# Shaping a minibinder against a Halomonadaceae cation transporter

The target is a cation transporter from Halomonadaceae, and this sequence may represent one domain of it: MSMINTIQAHVIGASRYEVEGIKGAKLIIMNEADPTNDNLFGFQTSTMSAPYEMVDRIRELNPRLPGNLELDVEIRASQGKVTMHAIAVREASVSGRSRQADAKPDAASGKTS

The starting design is a minibinder of 69 residues: DDENEITFRKRLFEEDGTWWIVLYLRIGGEPGIYELPFKAKTLREVRRKVRDALRQLSELVEEARRQQQ

In silico complex, binder last:
């Protein structure tokens, strides 16, 4: 079973690999640090898996990176872990929607885990 | 010890007659926070979309845990 969502992501870049016939790619994504975490300041990065051909799709799109892109992502359970996998990329439809929740506390809804 | 633990924060706001909830999602063990925006014409609808998404995520966590057994 899987779940598909469209997201806006601040993408730094993408790379791909082929090792022993296994092909894949990764997107490097930048997120603002959680303002409630006293151990972080600035931004942090994460990677998201993608198909090998994603680098070709990004080249065709020719976006300005680092920048916001619209991604379709598949969230799935694989090998005992919940993982995310980018499956499509487009220009951001809400380009540069840099509006963010200013460092507002989110205390009211934090008890669910 | 739970790489499949999911925690989240929500930010609710209204803009130009559209209701938004942005779900800031962390999956245990990963350094990144993912932003899942939801929107609808009414508050009731956007809350339903988020509730449904969280239910689906919970089902994925259960499936991942079964795969570990």
């Amino acid at each position: 079973m899987s779940m598909i969502n469209t997201i806006q992501a601040h993408v730094i870049g993408a790379s791909r690999y082929e090792v022993e016939g296994i092909k894949g790619a990764k997107l490097i994504i930048m997120n603002e640090a959680d303002p409630t975490n006293d151990n972080l300041f600035g931004f942090q990065t994460s990677t998201m898996s993608a198909p090998y051909e994603m680098v070709d799709r990004i080249r065709e799109l020719n976006p300005r990176l680092p920048g916001n892109l619209e991604l379709d992502v598949e969230i799935r359970a694989s090998q005992g872990k919940v993982t995310m996998h980018a499956i499509a990329v487009r220009e951001a439809s809400v380009s540069g929607r840099s509006r963010q929740a200013d460092a507002k506390p989110d205390a009211a809804s934090g008890k669910t885990s | 010890d739970d790489e499949n633990e999911i925690t989240f924060r929500k930010r609710l706001f209204e803009e130009d007659g559209t209701w938004w909830i942005v779900l800031y999602l962390r999956i245990g063990g990963e350094p990144g926070i993912y932003e899942l925006p939801f929107k609808a014409k009414t508050l009731r609808e956007v809350r339903r979309k988020v509730r449904d998404a969280l239910r689906q995520l919970s089902e994925l966590v259960e499936e991942a845990r079964r795969q570990q057994q």

The site spans several target strands and adjoining loops. The binder's helix lies against target M1, M3 and the stretch from I75 to K81, its third strand meets target I7, M48 and M84, and the loop before that strand approaches target N31 and Q44.

Structures and outcomes alike are computed predictions, with no laboratory measurement behind them. Each candidate is compared with the parent sequence, the best design so far, and its substitutions carry forward only if it ranks better.

## The helix and the surrounding contacts

The first candidate changes I to A at position 33, L to Q at 57 and E to K at 59. The backbone of binder I33 hydrogen-bonds to target N31; on the helix, L57 rests against target M3 and I75, and E59 against M1.

It ranks far worse. A33 only grazes target N31, Q57 loses I75, and K59 keeps M1. A polar amide probably suits the hydrophobic patch poorly, though the substitutions' effects cannot be separated.

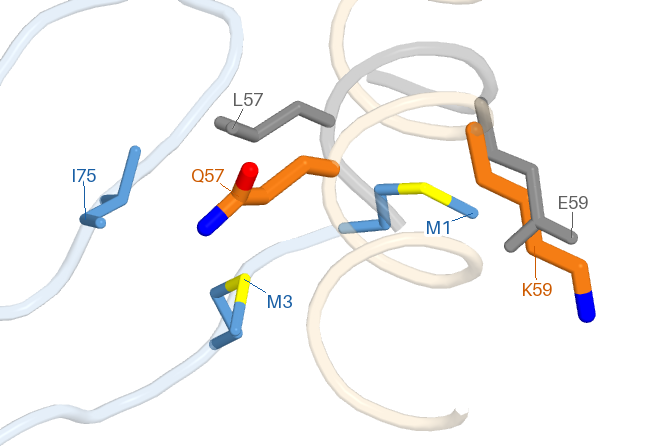
L to Q at position 57 and E to K at 59, with old side chains gray, new ones orange, and target M1, M3 and I75 blue. In every panel, a dashed line is a polar contact in that particular model; some don't hold up in repeat predictions, and the text doesn't count them.

Next come E to V at position 15, P to L at 31 and E to H at 59. Binder E15 forms a salt bridge with target R99, the P31 backbone hydrogen-bonds to target Q44, and E59 touches target M1.

The ranking is about the same. The salt bridge disappears, L31 merely brushes target Q44, and H59 retains M1, suggesting that neither lost polar contact is essential.

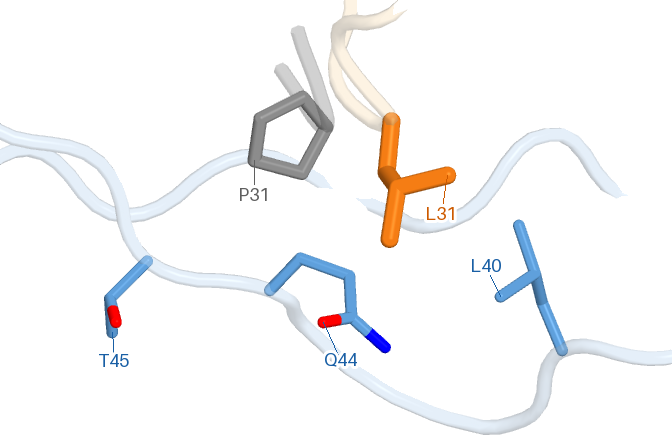
P to L at position 31, near target L40, Q44 and T45.

Another candidate combines F to Y at positions 8 and 13 with V to A at 50. On the binder's first strand, F8 skims S109 and T112 of the target's tail and F13 leans on target R99; V50 has no lasting target contact.

This ranks about level with the parent sequence. Y8 meets target A108, Y13 grazes R97, and A50 stays clear. The added hydroxyls probably find room at the interface's edge.

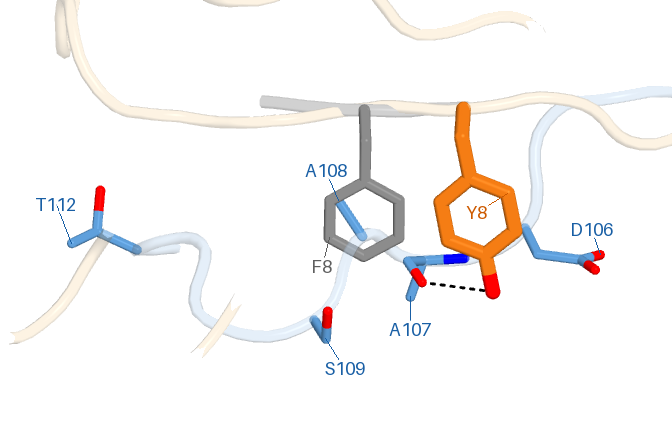
F to Y at position 8, beside target A108, S109 and T112.

## Around the target's turn at G80

Q to H at position 67 replaces a binder glutamine that touches target A77 and hydrogen-bonds to the backbone of A77, Q79 and G80.

The candidate ranks worse. H67 makes only faint contact with target G80, and those hydrogen bonds vanish. Glutamine's flexible amide can both donate and accept hydrogen bonds, and the stiffer histidine probably cannot reach the same backbone groups.

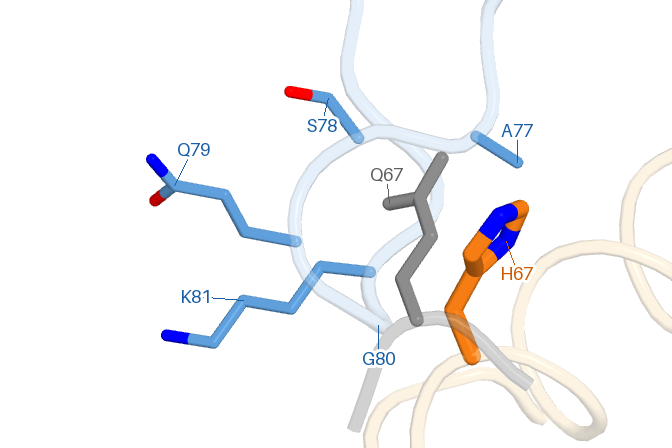
Q to H at position 67, facing target A77 through K81.

One helical turn away, A to D at position 64 alters a small binder residue seated against target G80 and K81.

This ranks worse. D64 touches target A77 and S78 and hydrogen-bonds to the backbone of Q79 and G80, but binder N4 loses its hydrogen bonds to target G80 and V82. The larger, charged group seems to gain contacts at a neighbour's expense.

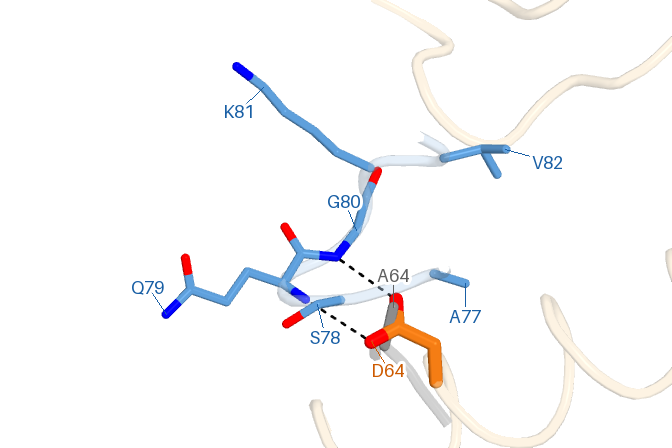
A to D at position 64, alongside target A77 through V82.

The next substitutions are R to K at position 9, I to W at 27 and E to M at 63. Binder R9 brushes target T36, I27 sits against target V82, and E63 against target A77.

The ranking hardly moves. K9 meets target P105, W27 adds M84 and a hydrogen bond to the V82 backbone, and M63 adds M1. The contacts do not explain why these additions bring no benefit.

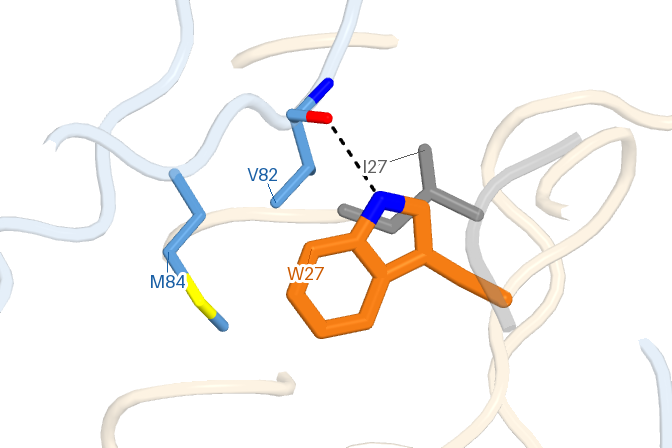
I to W at position 27, next to target V82 and M84.

## The binder's loop and strands

G to V at position 32 puts a side chain on a binder loop residue that only skims target N31, Q44 and S46.

The candidate ranks better and becomes the parent sequence. V32 settles against target I29, M30, N31, T45 and S46, while binder E30 gains a hydrogen bond to target S46. Valine probably fills space that glycine leaves empty and may also steady the loop. Because the substitution comes alone, the gain belongs to it.

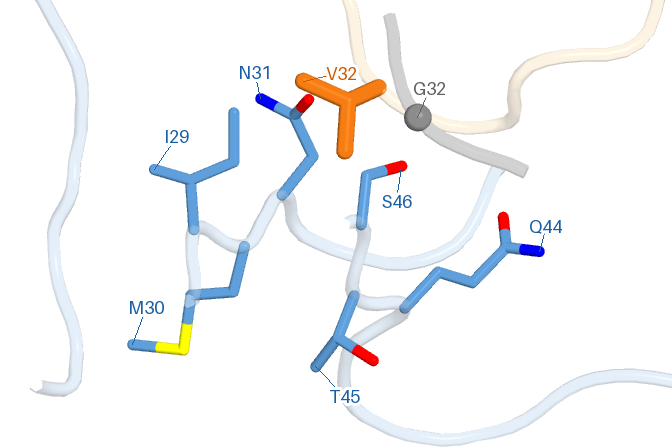
G to V at position 32, among target I29 through N31 and Q44 through S46.

With V32 in place, a candidate changes F to Y at positions 8 and 13 and E to S at 14. Binder F8 grazes target S109, F13 rests on target R99, and E14 has no regular target partner.

It ranks about the same. Y8 brushes target T112, Y13 brushes G96 and S98, and S14 remains unengaged. Packing between binder position 13 and target R99 again looks dispensable.

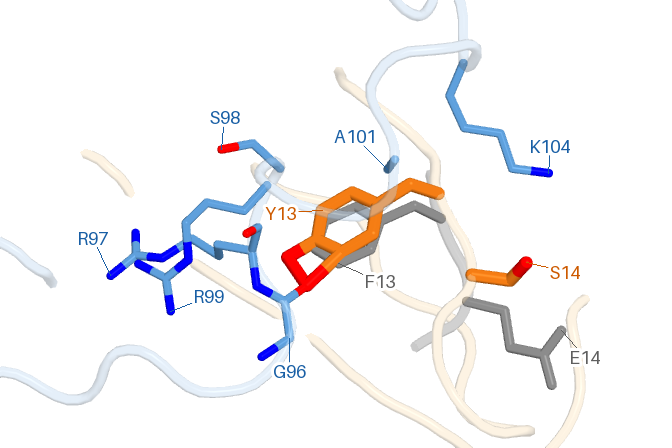
F to Y at position 13 and E to S at 14, near target G96 through R99.

On the same strand come F to Y at position 8, R to T at 9 and K to F at 10. Binder F8 and R9 lightly touch target S109 and P105 respectively, while K10 has no persistent target contact.

The result ranks far worse. All three new residues engage the target's tail, with backbone hydrogen bonds from Y8 to target G110 and from F10 to target A108. However, the binder shifts, and its E30 and P31 lose contacts with target S46 and Q44. Gripping the tail may compete with the fit of the loop.

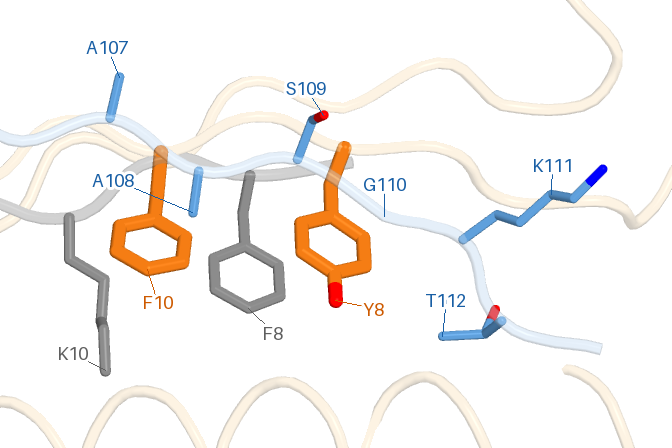
F to Y at position 8 and K to F at 10, along target A107 through T112.

Another candidate changes E to A at position 3, P to K at 31 and L to R at 36. Binder E3 contacts target K81, P31 contacts target Q44, and L36 lies across target N5 and I7.

It ranks far worse. A3 nearly loses target K81, K31 keeps Q44, and R36 keeps its partners while adding a hydrogen bond to N5. The contacts explain little here, although burying a charge beside target I7 or losing an acidic group near K81 could be costly.

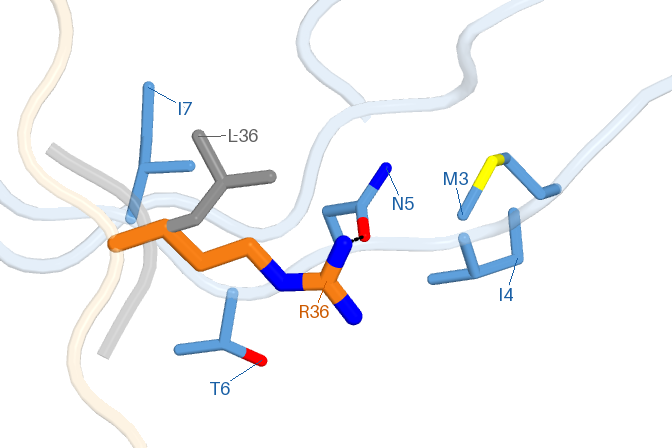
L to R at position 36, opposite target M3 through I7.

F to Y at position 8 now appears alone, replacing a binder ring that just reaches target S109.

The ranking is essentially unchanged. Y8 holds no lasting target contact, so the hydroxyl appears neutral by itself. This points toward positions 9 and 10, or the combination, for the earlier drop on this strand.

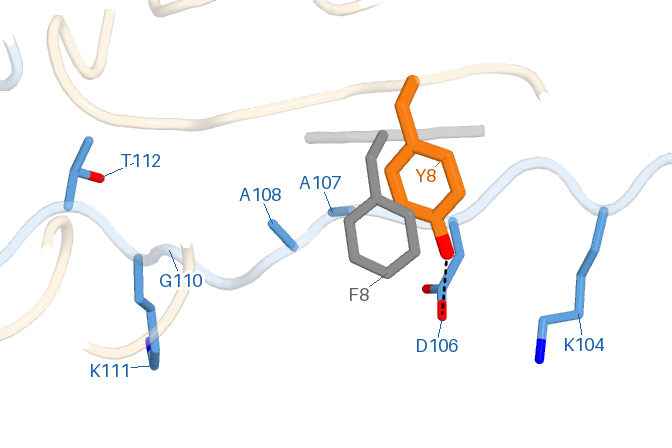
F to Y at position 8, with target tail residues including A108, G110 and T112.

## The middle of the helix and the target's strands

The following candidate changes S to A at position 58, L to I at 60 and V to A at 61. Binder L60 nestles among target M1, M3, I75 and R76, whereas S58 only skims target T112 and S113, and V61 skims target V82.

It ranks better, and all three substitutions enter the parent sequence. I60 keeps leucine's partners and adds target S2, A77 and V82; A58 meets target K111, and A61 still grazes V82. Isoleucine branches closer to the backbone and may fit this hydrophobic patch more snugly, though either alanine could contribute.

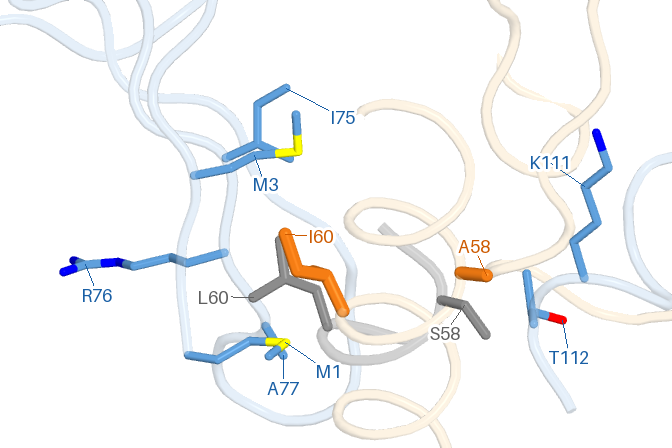
L to I at position 60 and S to A at 58, with target M1, M3, I75, R76, A77 and K111.

Next are I to M at position 6, Y to M at 34 and Q to N at 68. Binder I6 brushes the target's tail, Y34 lies against target M48 and M84, and Q68 hydrogen-bonds to the backbone of target G80.

This candidate ranks worse. M6 stays marginal and M34 and N68 keep their partners, but hydrogen bonds from binder E15 to target S95 and binder Q67 to target A77 disappear. Losing the flat ring or shortening the amide side chain may loosen the fit; the cause is not isolated.

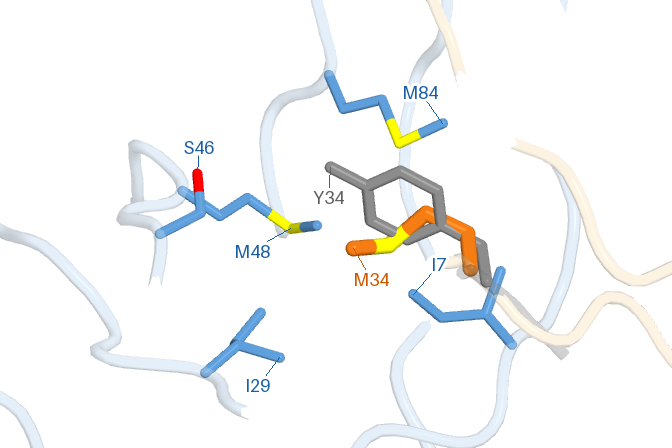
Y to M at position 34, near target S46, M48 and M84.

A further candidate combines F to Y at position 8, Y to E at 24 and V to Y at 32. In the current parent sequence, F8 shares a backbone hydrogen bond with target D106, Y24 grazes target S98 and R99, and V32 packs against only target S46.

The combination ranks better and becomes the parent sequence. The binder shifts, and Y32 spreads over target I29, M30, N31, Q44, T45 and S46, while Y8 and E24 have no consistent target contact. The broad ring is the likeliest contributor, although an indirect effect of the other substitutions remains possible.

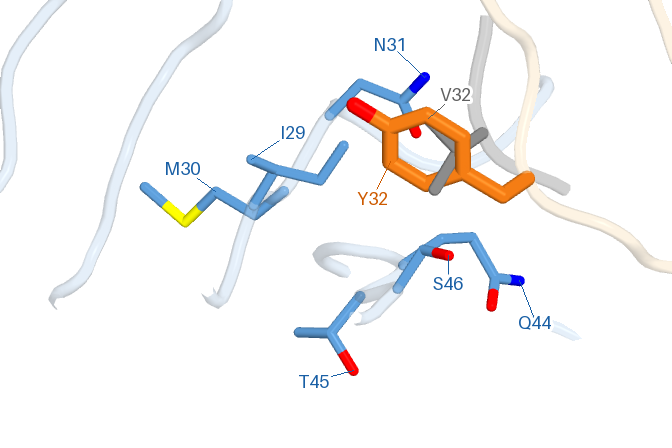
V to Y at position 32, among target I29 through N31 and Q44 through S46.

## The rim and the hydrophobic patch

R to N at position 11 shortens a binder side chain that rests on target Q100 and removes its charge.

The candidate ranks about level with the parent sequence. N11 brushes target A103 and K104, and binder E5, I6 and T7 pick up tail contacts, including a salt bridge from E5 to target K111. The tail changes partners so readily that it is probably flexible and offers little anchorage.

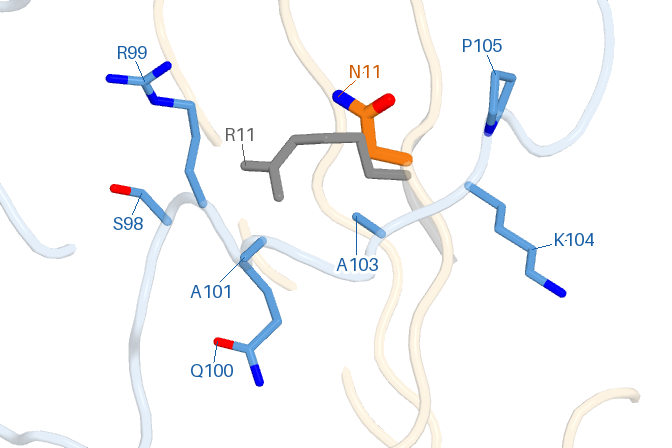
R to N at position 11, beside target Q100, A103 and K104.

I to N at position 60 replaces the binder residue surrounded by target M1, S2, M3, I75, R76, A77 and V82.

It ranks far worse. The binder can no longer be placed reliably, so no new contacts can be described. Asparagine is similar in size but polar, and burying its amide among mostly hydrophobic neighbours probably costs hydrogen bonds to water without replacing them.

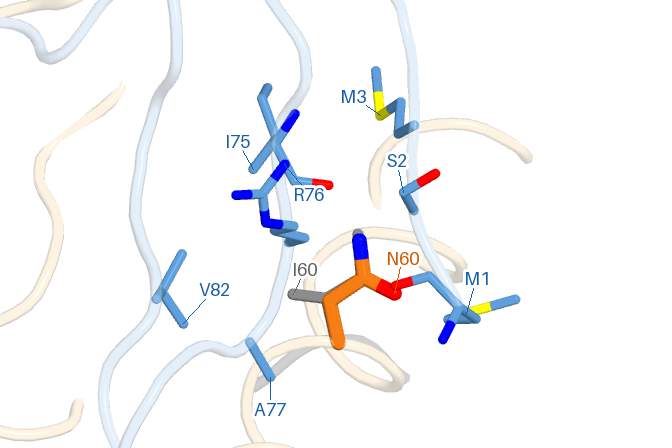
I to N at position 60, overlaid on the parent sequence's pose, with target M1, M3, I75, A77 and V82.

## What the target wants

The best design overall carries F to Y at position 8, Y to E at 24, G to Y at 32, S to A at 58, L to I at 60 and V to A at 61. It ranks far better than the start, and its interface is predicted with confidence.

Its sequence is: DDENEITYRKRLFEEDGTWWIVLELRIGGEPYIYELPFKAKTLREVRRKVRDALRQLAEIAEEARRQQQ

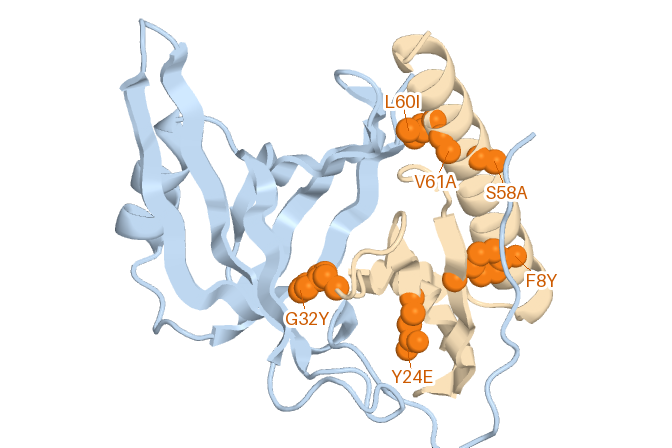
The whole final complex, with the target pale blue, the binder pale orange, and side chains that differ from the start as orange spheres.

The predictions favor a hydrophobic side chain at binder position 60, isoleucine in the best design, against the patch around target M3, I75 and V82. At binder position 32 they favor covering the target strands around I29 and S46: valine improves on glycine, and tyrosine may go further. At the target's G80 turn, they favor binder Q67 for backbone hydrogen bonds and a small A64 that appears to leave room for binder N4.

Evidence from combined substitutions is less certain, but supports keeping binder I33, L36 and L57 hydrophobic, Y34 aromatic and Q68 a long amide. Binder positions 8, 11, 13 and 15 tolerate the substitutions tried.

The predictions disfavor polar groups in the hydrophobic patch, aspartate or histidine at binder positions 64 and 67 respectively, and extra contacts with the target's tail that come at the expense of the main site.